The starting design was a 93-residue minibinder that lay against the HTH-type transcriptional regulator AdhR, meeting it mainly through a loop and its second and third helices.

Target sequence: MPYTIGEIAKYLNIPSSTLRFYDKMGLMPFVDRSESGIRLFKDSDIEWLLIIDCLKKSGMPVKNIREFIKLVEQGDASIDKRLEMFQQQRRHVEETIASLEEQLKILKFKCWYYKTAKEAGTTKVPRNMKEDELPEEFRPVRHKLRRLNEK

Starting binder: SELEKLENSKYFDLDDAEVDQITDYLTEEHEDVFMNFNVFRNNGGTGMSEEQIEELLKKVDEMLDGVDDDDEKELYKEYLKFMRDYLKVVLRQ

In silico complex, binder last:
């Protein structure tokens, strides 16, 4: 059962103009066209678009997504290369997550810091807390921040 | 809101001919600038840090500076201005 571009756009919550840009960039090579040139989307095209959207949102350049498509066209001969490509992208995303988790530790510490300061009416109270008075979860991050400041 | 005005612009309803008029002037070097913006817009202007938005805006400004005064490039230039304006509005919020 074929779908129109408008139906796909609504289903995926993506503007139809964005899907037309994807097509123009060569990211939808398997979408069929009617004799009048209207795009006829299959269920497999929906799966493709979800995969392509994931790769693009995770930071993969358009050029590399085109290379993935070329590898798929080679069939089973390219399985090792396709695996390697996704492993590299996974590692990239894992590195980004780890970086964001470190940033989150600092933000959680500062939320506690200013909440404590608000209750005390001064930042001197949380600033001067001894390590054993500090919530255990914030001891490593405060220690790290103070070492960076000493440089 | 100012961002709502931009999101309700004609650039959400471009047809294939208009898409061609915009994309015919994109070089391979600029494809990711263009597509990264469209992903950002598709997320409602979320998902990038302020630093990433500023970097993208710088690249859009460079693309605009490189567009000559050619009537055939008018829609392409207008879309680049839309991209710039969108990014500036998000930075102000």

All structures and outcomes described here were computed predictions, not laboratory measurements. The binder's loop around F12 ran past target P15 and S17. Binder V19, I22, T23, F34, M35, N38 and Y79 gathered around target F21, while acidic binder side chains paired with target R20, K24, R39, K56 and R66. Each variant was made from the best binder so far, called the parent, and compared with it.

The substitution E31P replaced a glutamate in helix 3 that rested against target M25 and formed a salt bridge with target R66. Its predicted binding was judged far worse than the parent's. The binder could no longer be placed reliably. Proline removes the charge and cannot donate a backbone hydrogen bond, so it may also have disturbed the helix.

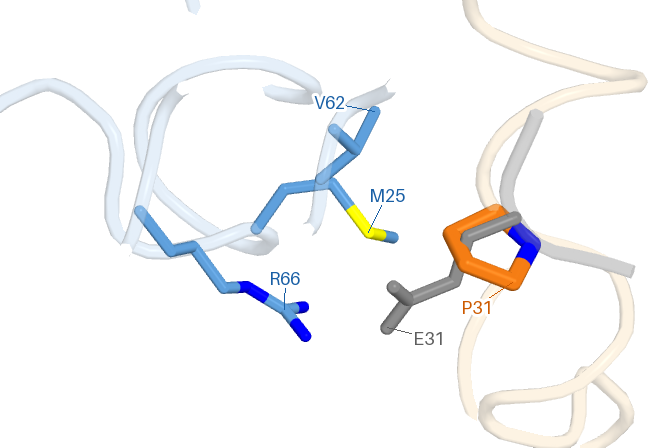
E31P is shown beside target M25, V62 and R66, with the old side chain gray, the new one orange and target residues blue. Only one of the repeated predictions is pictured each time, with dashes for its possible hydrogen bonds; the text counts only contacts that most of the models share.

D32L/N36G changed two helix 3 partners of target K56. Binder N36 hydrogen-bonded to that lysine, while D32 formed a salt bridge with it, touched target P61 and V62, and hydrogen-bonded to the V62 backbone. With this pair, the binder was expected to bind far less avidly. No dependable arrangement emerged. Lost polar bonds and glycine's tendency to loosen helices were both plausible causes.

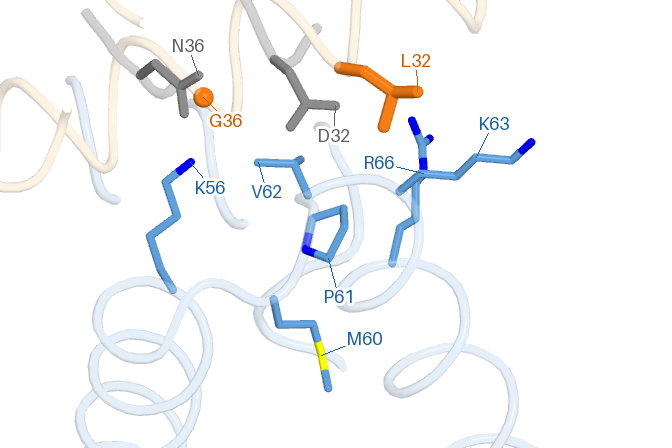
D32L/N36G is shown with target K56, P61, V62 and their neighbours.

R41Q altered a helix 3 arginine that hydrogen-bonded to target T18. The variant was predicted to bind about as well as the parent. The glutamine only grazed target P15, suggesting that the original hydrogen bond contributed little.

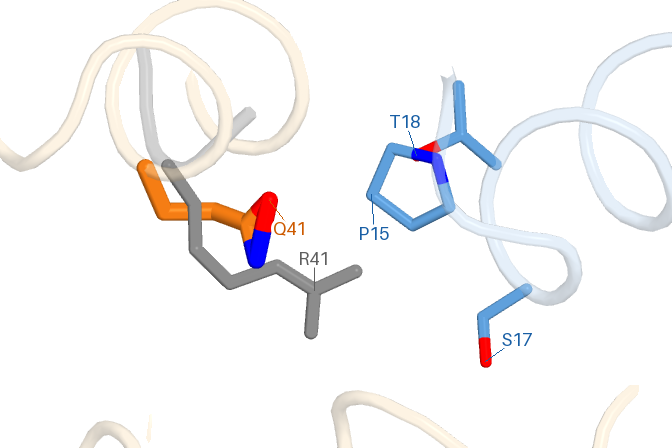
R41Q is shown near target P15, S17 and T18.

E31S shortened the side chain that reached target M25 and R66. Its computed binding was worse than the parent's. Serine kept the M25 contact but lost the salt bridge. Binder E28 paired with R66 instead, apparently without making up the loss.

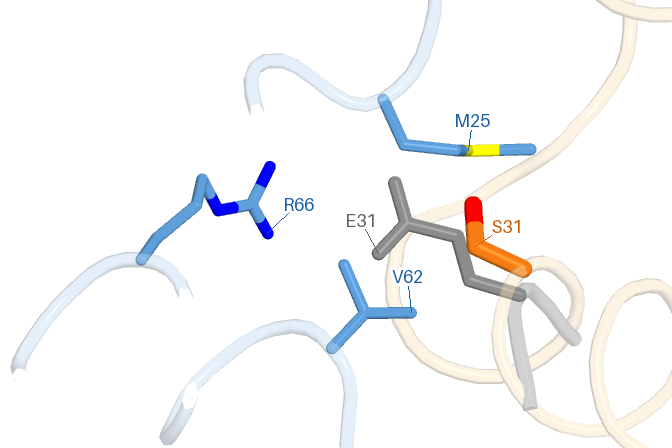
E31S is shown with target M25, V62 and R66.

D15N neutralized a loop aspartate at the fringe of target R20. With it, the binder was expected to bind just as before. Asparagine stayed equally peripheral, so the charge had probably been too poorly placed to matter.

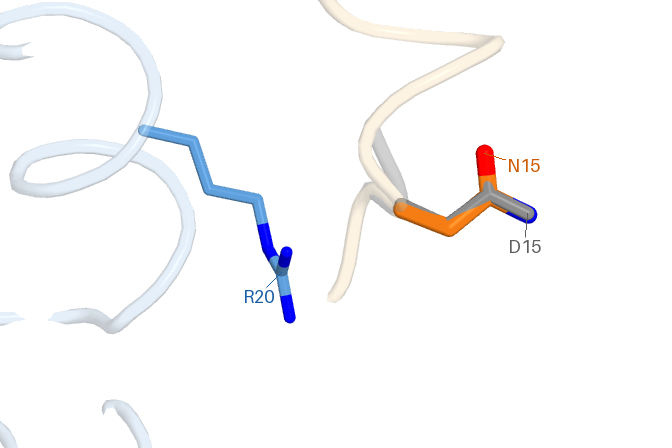
D15N is shown beside target R20.

D20E lengthened a helix 2 acid that formed a salt bridge with target K24. The variant was predicted to bind about as avidly as the parent. Glutamate scarcely met the lysine, and binder D24 lost its own bridge to it. These pairings seemed dispensable, as salt bridges exposed to water often are.

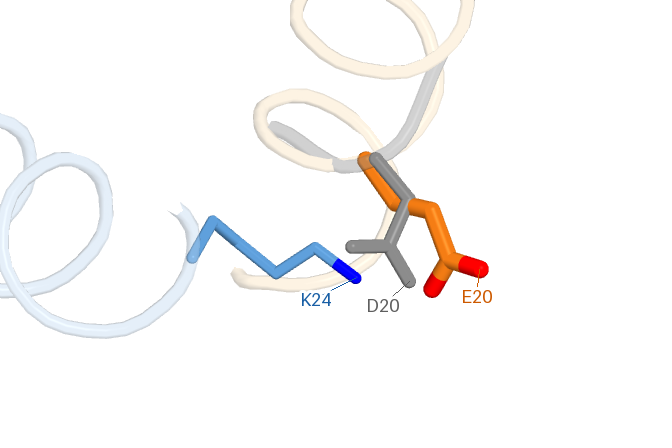
D20E is shown beside target K24.

L14A trimmed a loop leucine that lay against target S17 and F21 and hydrogen-bonded through its backbone to target R20. Its modelled binding was judged equivalent to the parent's. Alanine gave up the packing but kept the backbone bond, and the backbone of binder F12 gained one to target S17. The main chain may have mattered more here than the side chain.

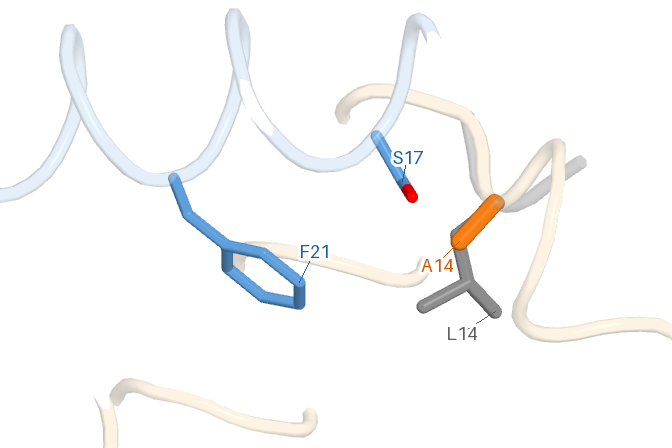
L14A is shown with target S17 and F21.

V39I enlarged a helix 3 valine that touched target K57. With isoleucine, the binder was expected to bind much as before. The side chain now reached target K56 too, but binder D32 lost its packing against target V62, and binder M35 against target F21. Gains and losses may have cancelled.

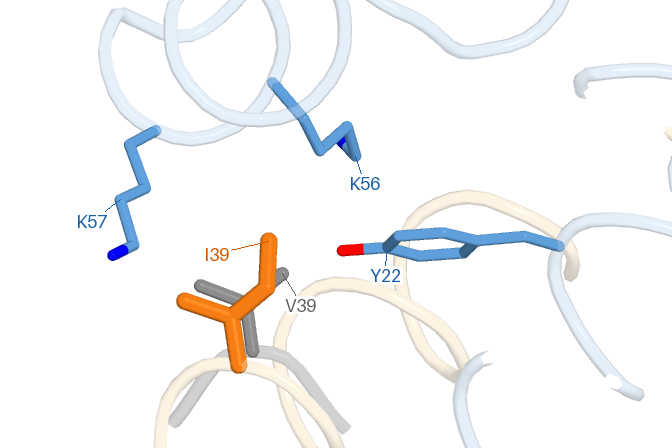
V39I is shown among target Y22, K56 and K57.

T23V/L26V changed a helix 2 threonine lying against target F21 and K24, and a loop leucine touching target M25. The variant was predicted to bind about as well as the parent. Binder V23 kept the threonine's contacts and added M25, from which the shorter V26 had largely withdrawn, so one substitution possibly offset the other.

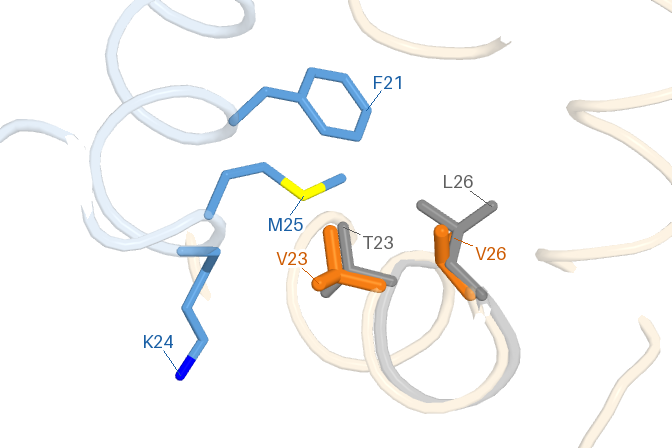
T23V/L26V is shown with target F21, K24 and M25.

D24W/R41K replaced a helix 2 aspartate paired with target K24 and the arginine bonded to target T18. Its predicted binding was judged far worse than the parent's, and its position on the target became uncertain. Both original contacts had been lost earlier without penalty, which cast suspicion on tryptophan's bulk, although neither substitution was tested alone.

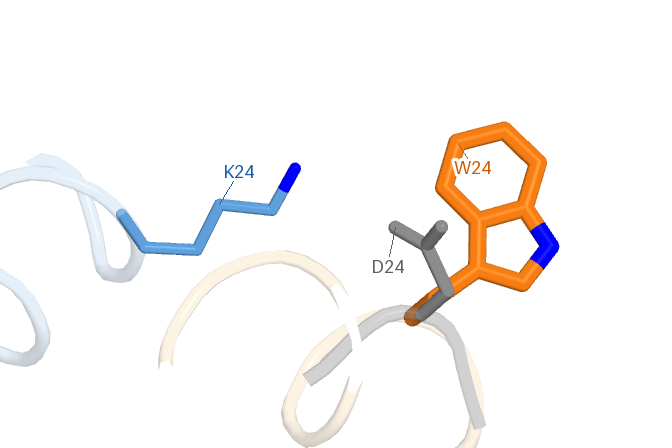
D24W is shown beside target K24, with the variant laid onto the parent's pose.

N38Q added a methylene group to a helix 3 asparagine that touched target F21. With it, the binder was expected to bind more avidly, and this variant became the parent. Glutamine kept the F21 contact. Binder M35 exchanged target F21 for L27, while binder D20 and R41 settled against target K24 and P15, respectively. The benefit may have come from these surrounding adjustments.

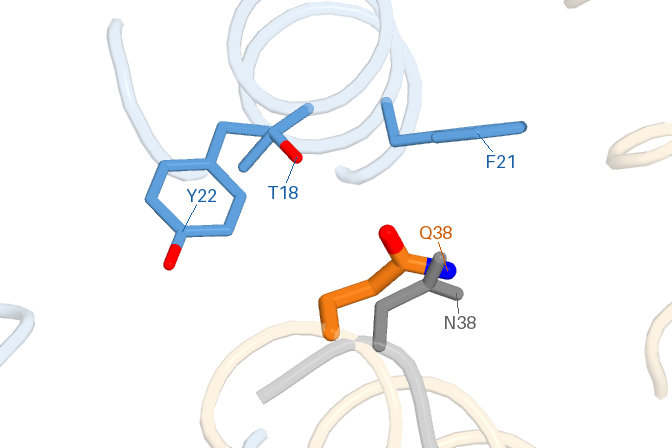
N38Q is shown with target T18, F21 and Y22.

N36D put a charge on the helix 3 residue that hydrogen-bonded to target K56. The variant was predicted to bind more avidly than the parent and was carried forward. The hydrogen bond became a salt bridge, and binder E31 gained contact with target V62. Aspartate is nearly the same shape as asparagine, so it probably added attraction to the lysine without needing more room.

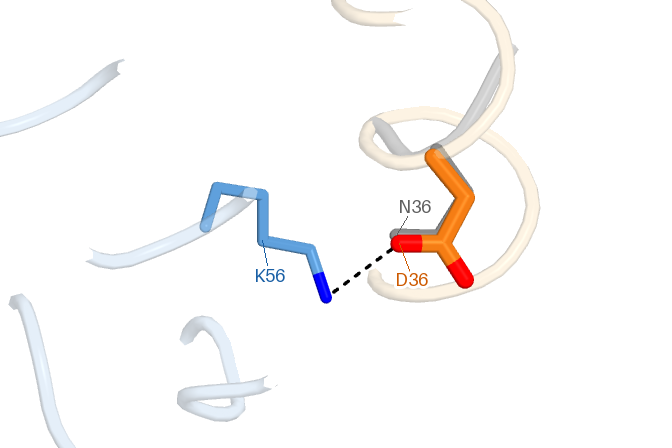
N36D is shown beside target K56.

V19D/D32Y changed a helix 2 valine nestled against target R20, F21 and K24, together with the aspartate that engaged target K56, P61 and V62. Its computed binding was far worse than the parent's. No trustworthy complex was obtained. A charge beside the F21 ring could have been costly, as could a bulky tyrosine in place of the acid. Both variants lacking D32 fared badly, but each carried a second substitution.

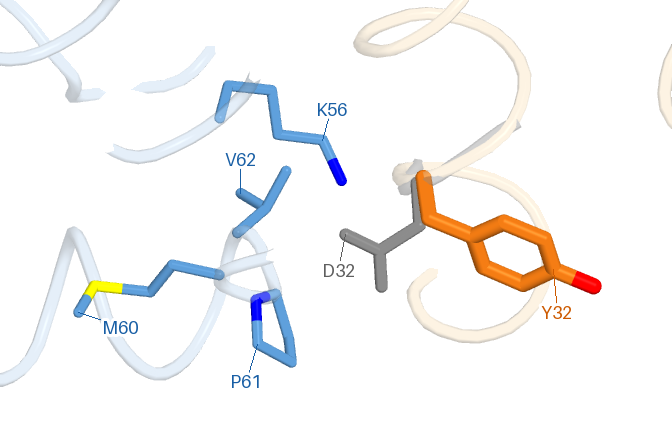
D32Y is shown with target K56, M60, P61 and V62, with the variant laid onto the parent's pose.

D36W exchanged the newly introduced partner of target K56 for tryptophan. With it, the binder was expected to bind less avidly. The ring only brushed the lysine, and packing was lost between binder D32 and target V62 and between binder Q38 and target F21. Aspartate's advantage over both asparagine and tryptophan pointed to charge as the useful property here.

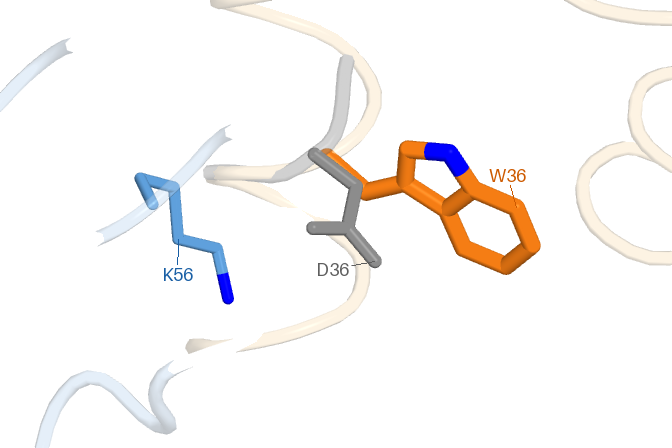
D36W is shown beside target K56.

L26F put an aromatic ring at the loop position touching target M25. The variant was predicted to bind less avidly than the parent. Phenylalanine still met M25, but binder D16 and N42 lost packing against target K24 and T18, respectively, and binder Q38 traded target F21 for a hydrogen bond to T18. The larger ring may have nudged the binder out of its earlier fit.

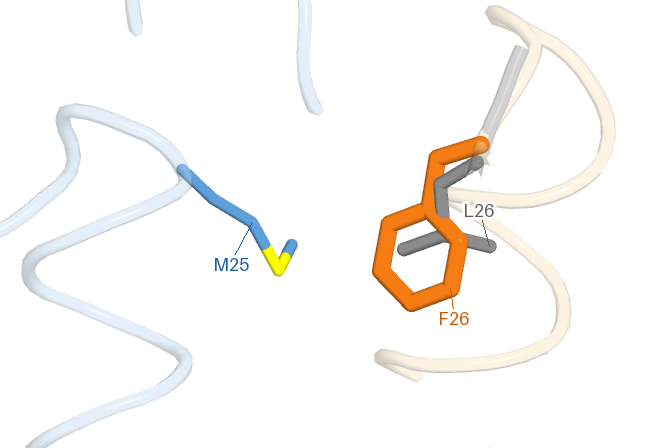
L26F is shown beside target M25.

F12M/N43D altered two separate sites. In the loop, binder F12 lay against target P15 and bonded through its backbone to target S17; in helix 3, binder N43 hydrogen-bonded to target K57. Predicted binding was judged better, and the variant became the parent. M12 kept the old contacts and added main-chain hydrogen bonds to the backbone of target S16 and S17, while binder D13 and L14 gained backbone bonds to S17. D43 formed a salt bridge with K57, despite lying near the like-charged target D53. A better-seated loop, the new charge pair or both could have been responsible.

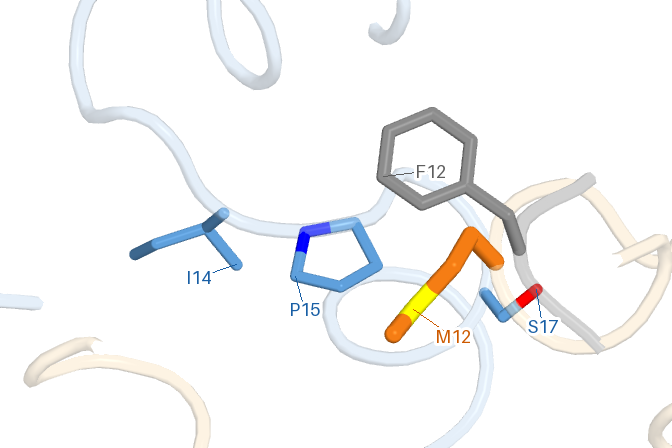
F12M is shown with target I14, P15 and S17.

D20Y/E31M removed two binder acids: D20, paired with target K24, and E31, which touched target M25 and V62 and paired with R66. With these substitutions, the binder was expected to bind less avidly. Tyrosine hardly reached K24, methionine kept only M25, and several of the loop's new backbone bonds disappeared. Binder E28 again took up target R66. The resemblance to E31S suggested that losing E31 was costly, though tyrosine may have contributed.

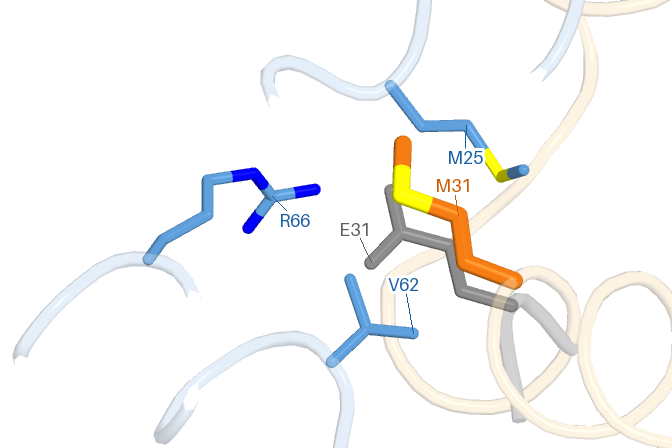
E31M is shown with target M25, V62 and R66.

F34Y added a hydroxyl to a helix 3 ring lying against target F21 and M25. The variant was predicted to bind less avidly than the parent. Tyrosine kept both contacts, so local packing did not explain the result. Farther away, binder M12 lost its backbone bond to target S16, and binder D13 and L14 lost theirs to target S17, perhaps because accommodating the hydroxyl shifted the binder.

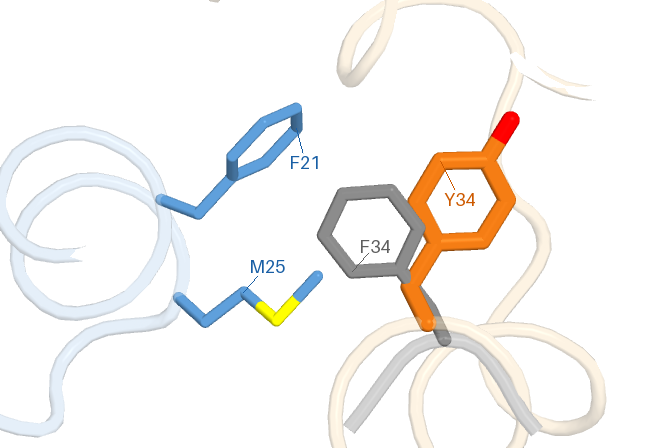
F34Y is shown with target F21 and M25.

The best design overall was therefore F12M/N36D/N38Q/N43D. Its interface was modelled with confidence, and its predicted binding was far better than that of the starting design.

Final binder: SELEKLENSKYMDLDDAEVDQITDYLTEEHEDVFMDFQVFRNDGGTGMSEEQIEELLKKVDEMLDGVDDDDEKELYKEYLKFMRDYLKVVLRQ

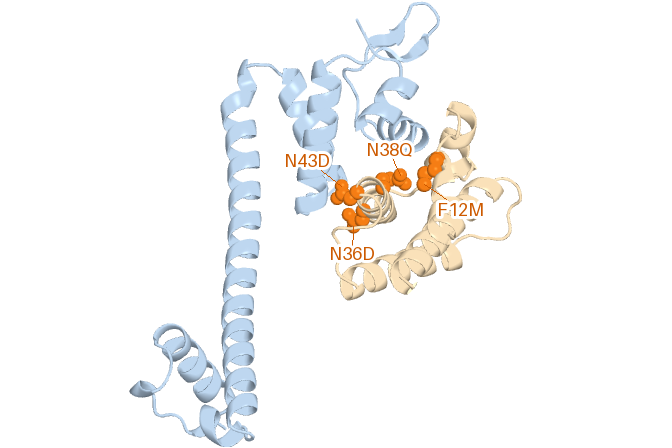
The whole final complex is shown with the target pale blue, the binder pale orange and the side chains that differ from the start as orange spheres.

Against this target, the predictions favored a nonpolar centre bordered by well-placed acids. Binder V19, I22, T23, L26, F34, M35 and Y79 covered the patch around target F21 and M25, with glutamine preferred to asparagine at nearby position 38. Along helix 3, the favored acids were E31 for target R66, D32 and D36 for target K56, and D43 for target K57, with the clearest evidence at positions 31 and 36. The binder's loop held target S16 and S17 largely through its backbone and carried methionine at position 12, although M12 and D43 were only tested together.

Binder positions 14, 15, 20, 39 and 41 tolerated the modest single substitutions tried there without predicted gain. The predictions disfavored removing the acids at 31 and 36, enlarging L26 to phenylalanine and adding a hydroxyl to F34. Less certainly, because the changes came in pairs, they also argued against replacing D32 or placing a charge at 19, tryptophan at 24 or glycine at 36.